# A helical minibinder against a Listeria LXG protein

A methionine sat in the middle of the site, its flexible, greasy side chain within reach of both helices of a 63-residue minibinder. It belonged to the target, an LXG domain-containing protein from Listeria. All structures and binding effects described here were computed, and none was measured.

Target sequence: MKKIFAKSGGNLSGSEKIFLDAAEALALTQGMKMTIQYDMNELQKTYKKAIDNADDLWRDTLKDARTIGTSLSESERLDALASGGATEASIRTKPKAKYQKKLTKLTAIQKEYDELINNIKHAIAEQLQNDQELAQQIGSA

Starting binder: MKFLKIFDKAEKDLDKLLKKLDDDDDDEEEILLKKQFKIVYKRAKEKFEKYEKYLKKLGYDPE

The predicted pose of the binder on its target:
Amino acid sequence: MKKIFAKSGGNLSGSEKIFLDAAEALALTQGMKMTIQYDMNELQKTYKKAIDNADDLWRDTLKDARTIGTSLSESERLDALASGGATEASIRTKPKAKYQKKLTKLTAIQKEYDELINNIKHAIAEQLQNDQELAQQIGSA
Amino acid sequence: MKFLKIFDKAEKDLDKLLKKLDDDDDDEEEILLKKQFKIVYKRAKEKFEKYEKYLKKLGYDPE
């Protein structure tokens, strides 16, 4: 881009200007696409990790309870944990459902973002074609 | 000017998309993602405005 401008010496034909505008718009659009897709992918990884951590945390909670309450049945250990507020629902099931809902929402938004980007690219291509046709009618090379 | 209107429409469409991210349980990562969307589109529009002004000066200056 810079080298083209330097060669032009400060005067651009209408056709050159139109093409350079469209090329810059497309480059910026591609950058918008890549940056946001990276960020969405990283958040998806974070949510998947949170889901796995909920499973691990509940498993470790049960393991710790077995270590302390060796004379208790599994049912008695669960009751003791629940009396302290540590339930499968609070530690595993509710957090997993929350992050799965966030994953589902984010995946849907990712598809809509891809459509938004494609619509921008299509609009730029149409504007370029229209501007080139007008420039040819005016006599621009 | 005409390509800027494409980016203006894109910002409005982005606002609608970001409202789908809004809920009562927004976490810090969702807040950062929304900020990143807005920053990326704002910077892209600003870069194109500067670029178009530069080309307009080159293309509209009579010899």

That methionine, Met32, lay on a long helical face. Toward one end, target Lys102 and Lys105 met the binder's acidic loop; toward the other, target Leu20 and Asp21 met its second helix. Each variant was made from the incumbent, the best design so far, and compared with it.

## The central face and its edges

F3R+F7Y+L14A+F37M altered both binder helices. Phe3 had rested against target Asp21, Ala22, Ile124 and Gln127, Phe7 against Ala25 and Met32, and Phe37 against Ile36 and Tyr113, while Leu14 grazed Leu116. With these replacements introduced, predicted affinity fell sharply. No reliable pose emerged; adding charge and a hydroxyl to a largely nonpolar contact may have been costly.

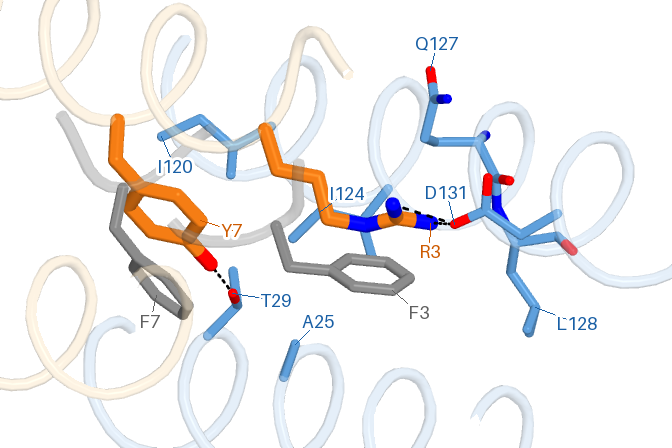
F3R and F7Y near target Ala25, Ile120 and Ile124, with old side chains gray, new ones orange and target residues blue. Dashes in these pictures mark polar contacts in a single prediction; a bond that most other predictions lack is treated as absent in the text.

In L21F+D27E+Y54R+E63K, the old Leu21 had touched target Ile109 and made a backbone hydrogen bond to Lys105, and Asp27 had hydrogen-bonded to target Tyr47. Tyr54 and Glu63 had no lasting partners. Following the change, the modelled complex showed greatly impaired binding. Phe21 reached target Leu106, and Glu27 and Arg54 paired with target Lys98 and Asp21, respectively. However, the binder shifted and lost packing at Phe3 and Phe7, which probably outweighed those gains.

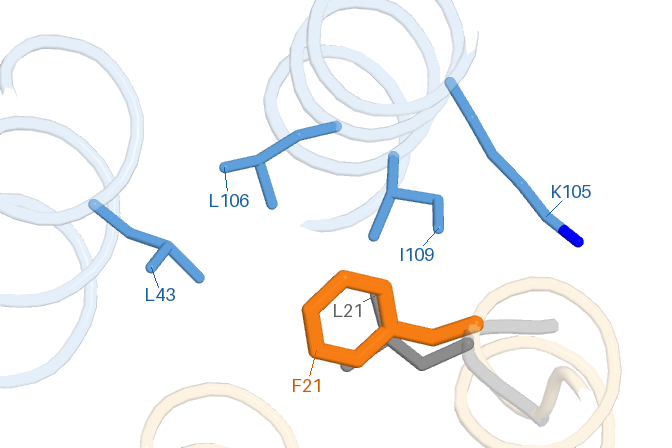
L21F beside target Lys105, Leu106 and Ile109.

K2L+F37V+A44Y+Y60D replaced Lys2, salt-bridged to target Asp131, along with Phe37 on target Ile36 and Tyr113, Ala44 on Met32 and Tyr60 on Lys17. This variant's predicted grip was far looser. The salt bridge disappeared, Val37 fell short of Tyr113, and Asp60 found no steady partner. Tyr44 spread over target Leu28, Gly31 and Met32 in a shifted pose, suggesting too much bulk for an alanine's place.

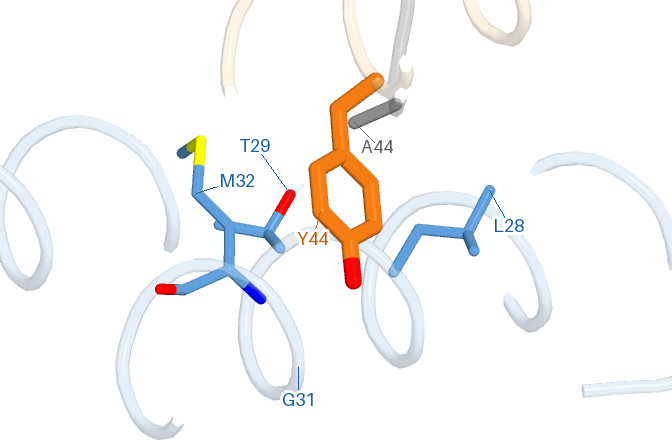
A44Y against target Leu28, Gly31 and Met32.

## The second helix and the lysine patch

I6Q+E30D+Y51F involved Ile6, which lay on target Ala123 and Ile124; Glu30, which bonded to target Tyr47, Lys102 and Lys105; and Tyr51, which hydrogen-bonded to the backbone of target Leu20. With these introduced, computed affinity dropped steeply. The binder could not be placed with confidence, though the missing tyrosine hydroxyl and a polar glutamine on a nonpolar patch were plausible liabilities.

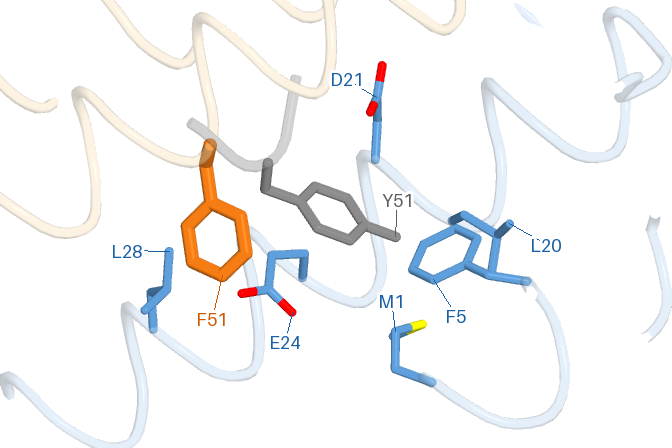
Y51F, overlaid on the earlier pose, near target Leu20, Asp21 and Glu24.

E30V+Q36L+E52L exchanged the same Glu30, together with Gln36, which brushed target Thr35, Ile36 and Asp39, and Glu52, which sat near the like charge of target Asp21. Afterward, the complex showed much weaker predicted binding. There was no dependable pose; perhaps valine surrendered the glutamate's bonds while offering little packing in return.

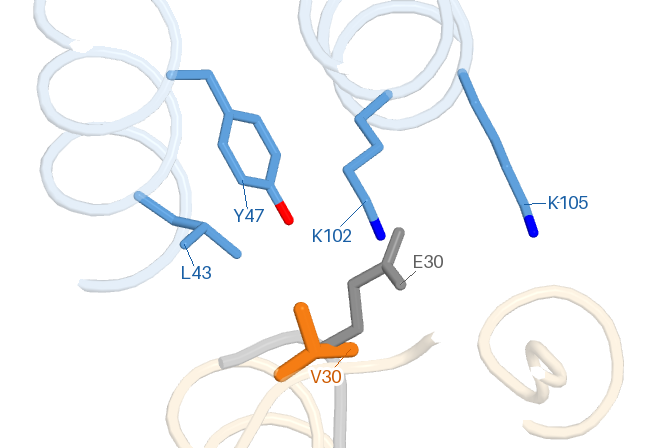
E30V among target Tyr47, Lys102 and Lys105.

Q36Y+K47L+L58Y changed the lightly engaged Gln36, plus Lys47 on target Leu28 and Leu58 on target Gly10. The expected grip was much looser than before. With no trustworthy pose, the cause remained unclear.

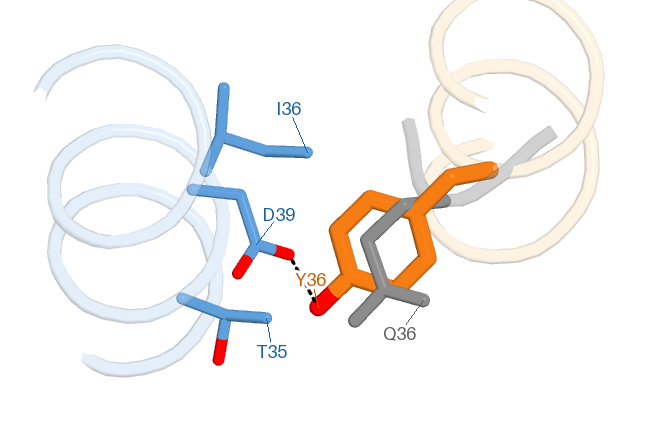
Q36Y beside target Thr35, Ile36 and Asp39.

Before L14I+D23G+L58I, Leu14 had grazed target Leu116, Asp23 had paired with target Lys105, and Leu58 had touched target Gly10. With the replacements in place, predicted affinity fell a long way. Ile14 made only glancing contact and Ile58 moved to target Lys7. Target Lys105 lost its bonds to binder positions 21, 23 and 30, so a loosened network around that lysine was a likely contributor.

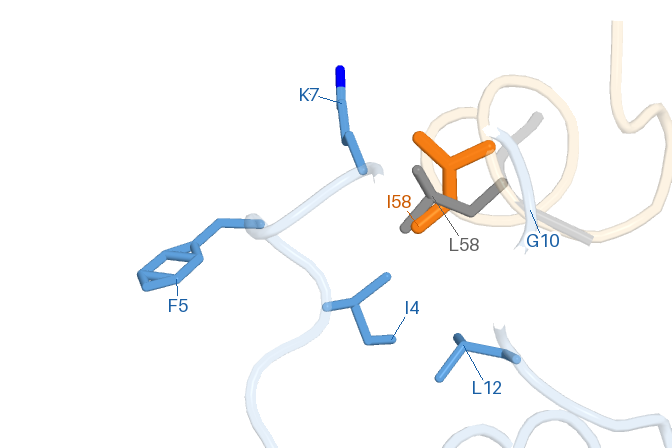
L58I near target Lys7, Gly10 and Leu12.

F7I+L14R+E30Y revisited Phe7 on target Ala25 and Met32, Leu14 beside target Leu116, and Glu30 at the lysine patch. Following these replacements, modelled binding was severely impaired. No pose was convincing, but both the loss of a central ring and a new charge near Leu116 could have hurt.

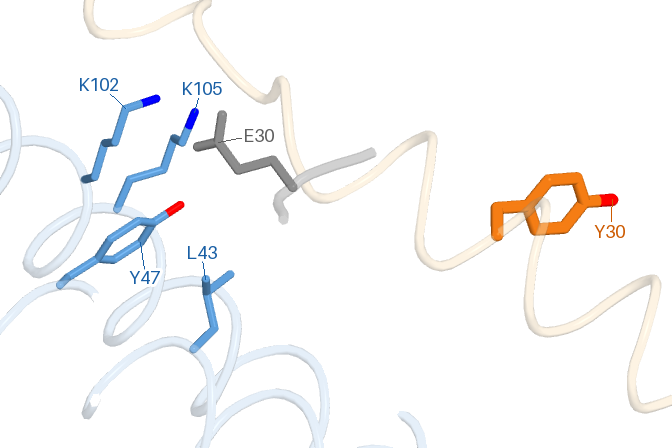
E30Y, overlaid on the earlier pose, near target Tyr47, Lys102 and Lys105.

In L17M+E29D+E30F+F48M, Leu17 had touched target Ile109, Glu112 and Tyr113, Glu29 had leaned on target Leu43, and Glu30 had held Tyr47 and the lysines. Phe48 had covered target Asp21, Glu24, Ala25 and Leu28. The predicted grip was tighter than before, and all these replacements passed into the new incumbent.

Phe30 lay against target Lys102, Lys105, Leu106 and Ile109, while Asp29 took over the bonds to Tyr47 and Lys102. Met48 kept its predecessor's partners, and Met17 kept Glu112 and Tyr113. Lysines have long hydrocarbon stems that can support a ring, so the gain may have come from adding packing while a neighbor preserved the polar bonds. No single replacement was isolated.

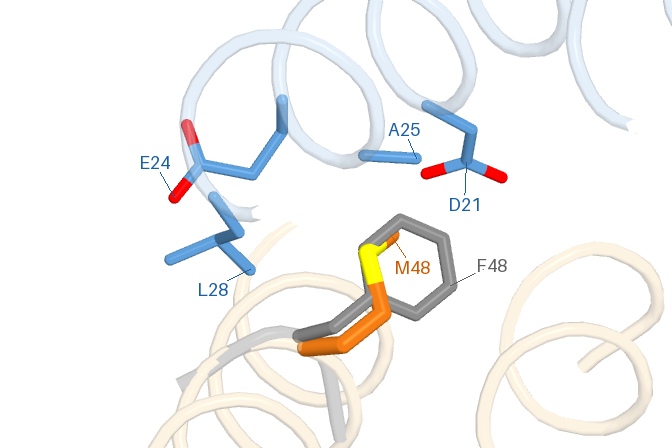
F48M against target Asp21, Glu24, Ala25 and Leu28.

## The nonpolar contacts of both helices

F7L+F30Q+V40S replaced the new Phe30 on the lysine patch, along with Phe7 and Val40, both touching target Met32. With these introduced, computed affinity fell heavily. Leu7 and Ser40 had no steady partners, Gln30 only skimmed the patch, and Asp29 lost its salt bridge to target Lys102. The smaller or more polar side chains apparently left the surface poorly covered.

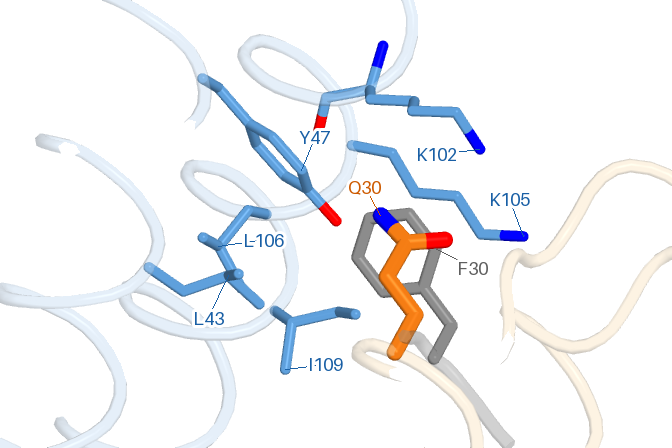
F30Q near target Tyr47, Lys102, Lys105 and Ile109.

I6M+M48L+E52R changed Ile6 on target Ala123 and Ile124, and Met48 and Glu52, which both touched target Asp21. The resulting complex showed far poorer predicted binding. Arginine might have complemented that aspartate, but no credible pose emerged to explain the result.

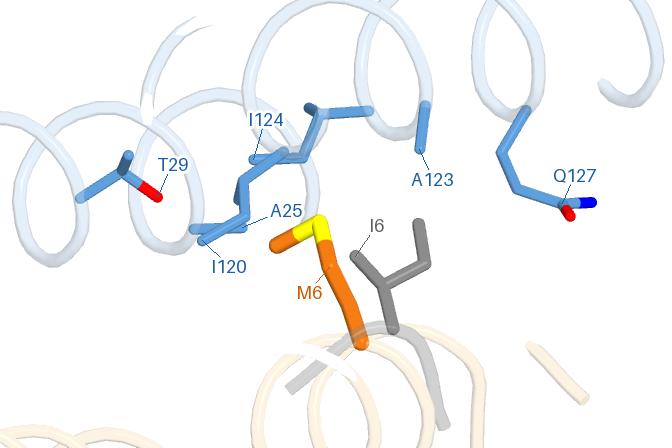
I6M, overlaid on the earlier pose, near target Ile120, Ala123 and Ile124.

F7Y+K20S+F30Y+A44V altered Phe7 and Ala44 on target Met32, Lys20 paired with target Glu112, and Phe30 on the lysine patch. The modelled grip was far looser. In a shifted pose, Tyr7 had no stable contact, Tyr30 moved to target Leu43, Val44 left Met32, and Ser20 made a backbone hydrogen bond to target Lys105. The added hydroxyls and branching may have fitted the original seating poorly.

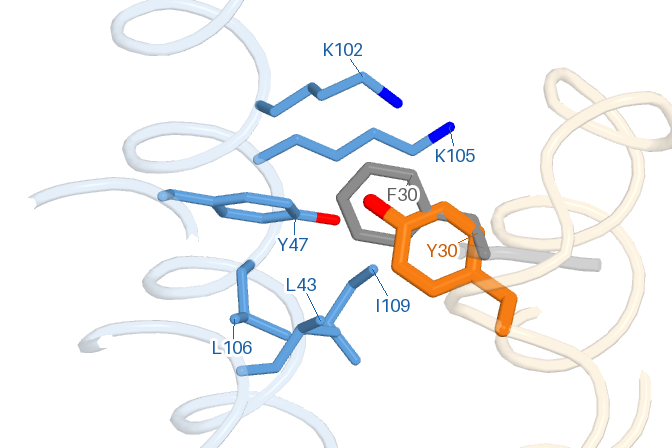
F30Y among target Leu43, Lys102, Leu106 and Ile109.

## The two ends of the interface

K2E+K47Q+L55F replaced Lys2, paired with target Asp131; Lys47, on target Leu28; and Leu55, on target Leu20 and Asp21. With these introduced, predicted affinity held about steady, and the incumbent stayed. Glu2 lost the salt bridge, Gln47 kept Leu28, and Phe55 met target Phe5, Leu12, Lys17 and Leu20. Gains and losses may have cancelled.

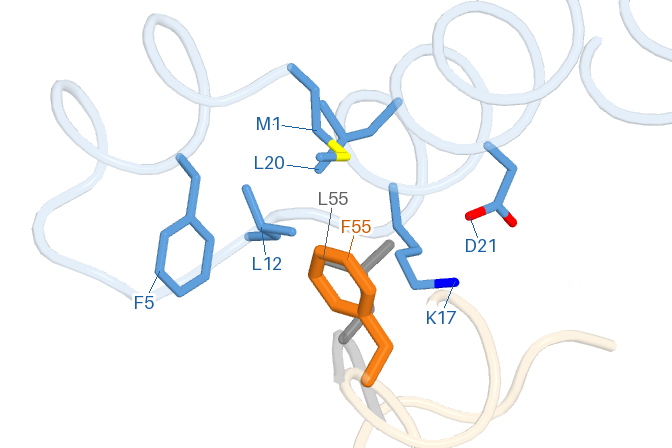
L55F against target Phe5, Leu12, Lys17 and Leu20.

In K20N+D27K+L55I+Y60W, Lys20 and Asp27 had formed salt bridges with target Glu112 and Lys102. Leu55 had touched target Leu20 and Asp21, and Tyr60 target Asn11 and Leu12. Following the change, computed binding was greatly impaired. Both bridges vanished and the binder shifted, with Trp60 on a patch including target Phe19 and Leu134, and Ile55 scarcely engaged. Placing a positive charge near the target's lysines probably contributed.

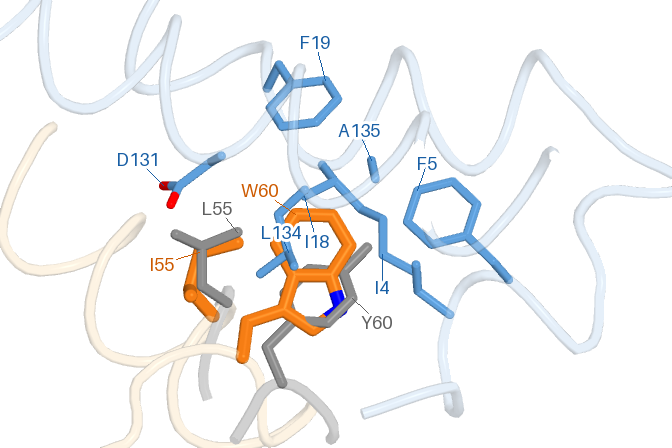
Y60W and L55I near target Ile18, Phe19 and Leu134, with the old binder overlaid on the new pose.

L21F+Y54F+D61P changed Leu21, on target Ile109, and Tyr54 and Asp61, neither of which had a steady partner. The variant's predicted grip was tighter, and it became the incumbent. Phe21 spread across target Lys105, Ala108, Ile109 and Glu112, with a backbone hydrogen bond to Lys105. Phe54 stayed unengaged, Pro61 brushed the target around Gly14, and binder Glu52 gained a salt bridge to target Lys17. The broader packing of Phe21 was a plausible cause, but L21F had also appeared in a much poorer variant, so its company evidently mattered.

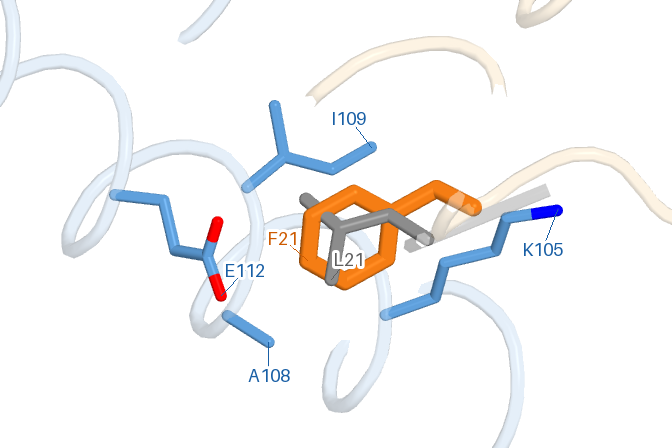
L21F against target Lys105, Ala108, Ile109 and Glu112.

I6L+L14G+F54Q+L55M replaced Ile6 on target Ala123 and Ile124, Leu14 on target Leu116, the unengaged Phe54, and Leu55 on target Lys17 and Leu20. With these introduced, expected affinity fell sharply. The pose moved, Leu6 kept only Ala123, and the other new residues made glancing contacts. Glycine may also have destabilized the first helix.

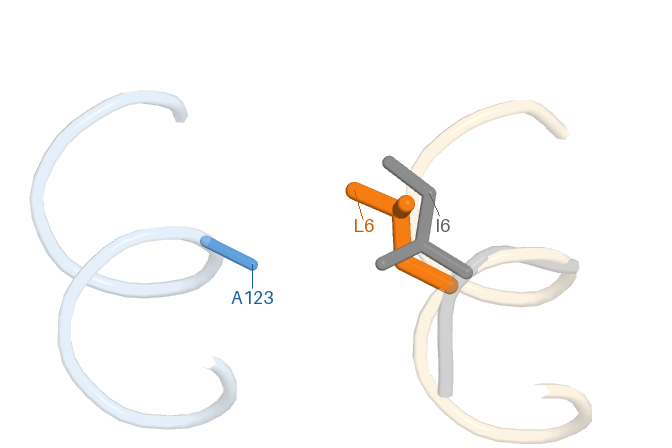
I6L beside target Ala123, with the old binder overlaid on the new pose.

## The whole interface

The best design carried L17M+L21F+E29D+E30F+F48M+Y54F+D61P. It was predicted to bind better than the start, with a confidently modelled interface.

Final binder: MKFLKIFDKAEKDLDKMLKKFDDDDDDEDFILLKKQFKIVYKRAKEKMEKYEKFLKKLGYPPE

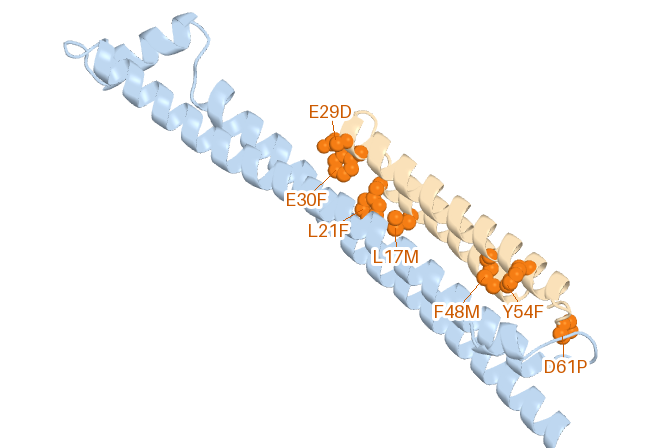
The final complex, with the target pale blue, the binder pale orange and side chains that differ from the start as orange spheres.

The predictions favored a closely fitted nonpolar center, with binder Phe7, Val40, Tyr41 and a small Ala44 around target Met32. Binder Phe3 and Ile6 covered target Ile124, Leu14 met target Leu116, and Phe37 lay on target Ile36 and Tyr113. At target Lys102, Lys105 and Ile109, they favored phenylalanines at binder positions 21 and 30, with nearby aspartates to pair with the charges. At the other end, binder Met48, Tyr51 and Leu55 supplied large side chains for the target helix from Lys17 to Leu28.

The predictions argued against polar or smaller side chains in the center, extra bulk at binder position 44, and removing the loop's negative charges. Every variant that altered binder Ile6, Phe7 or Leu14 fared far worse, even when the replacement was conservative, although other changes always came with it. New contacts that came with a shifted pose never improved predicted binding.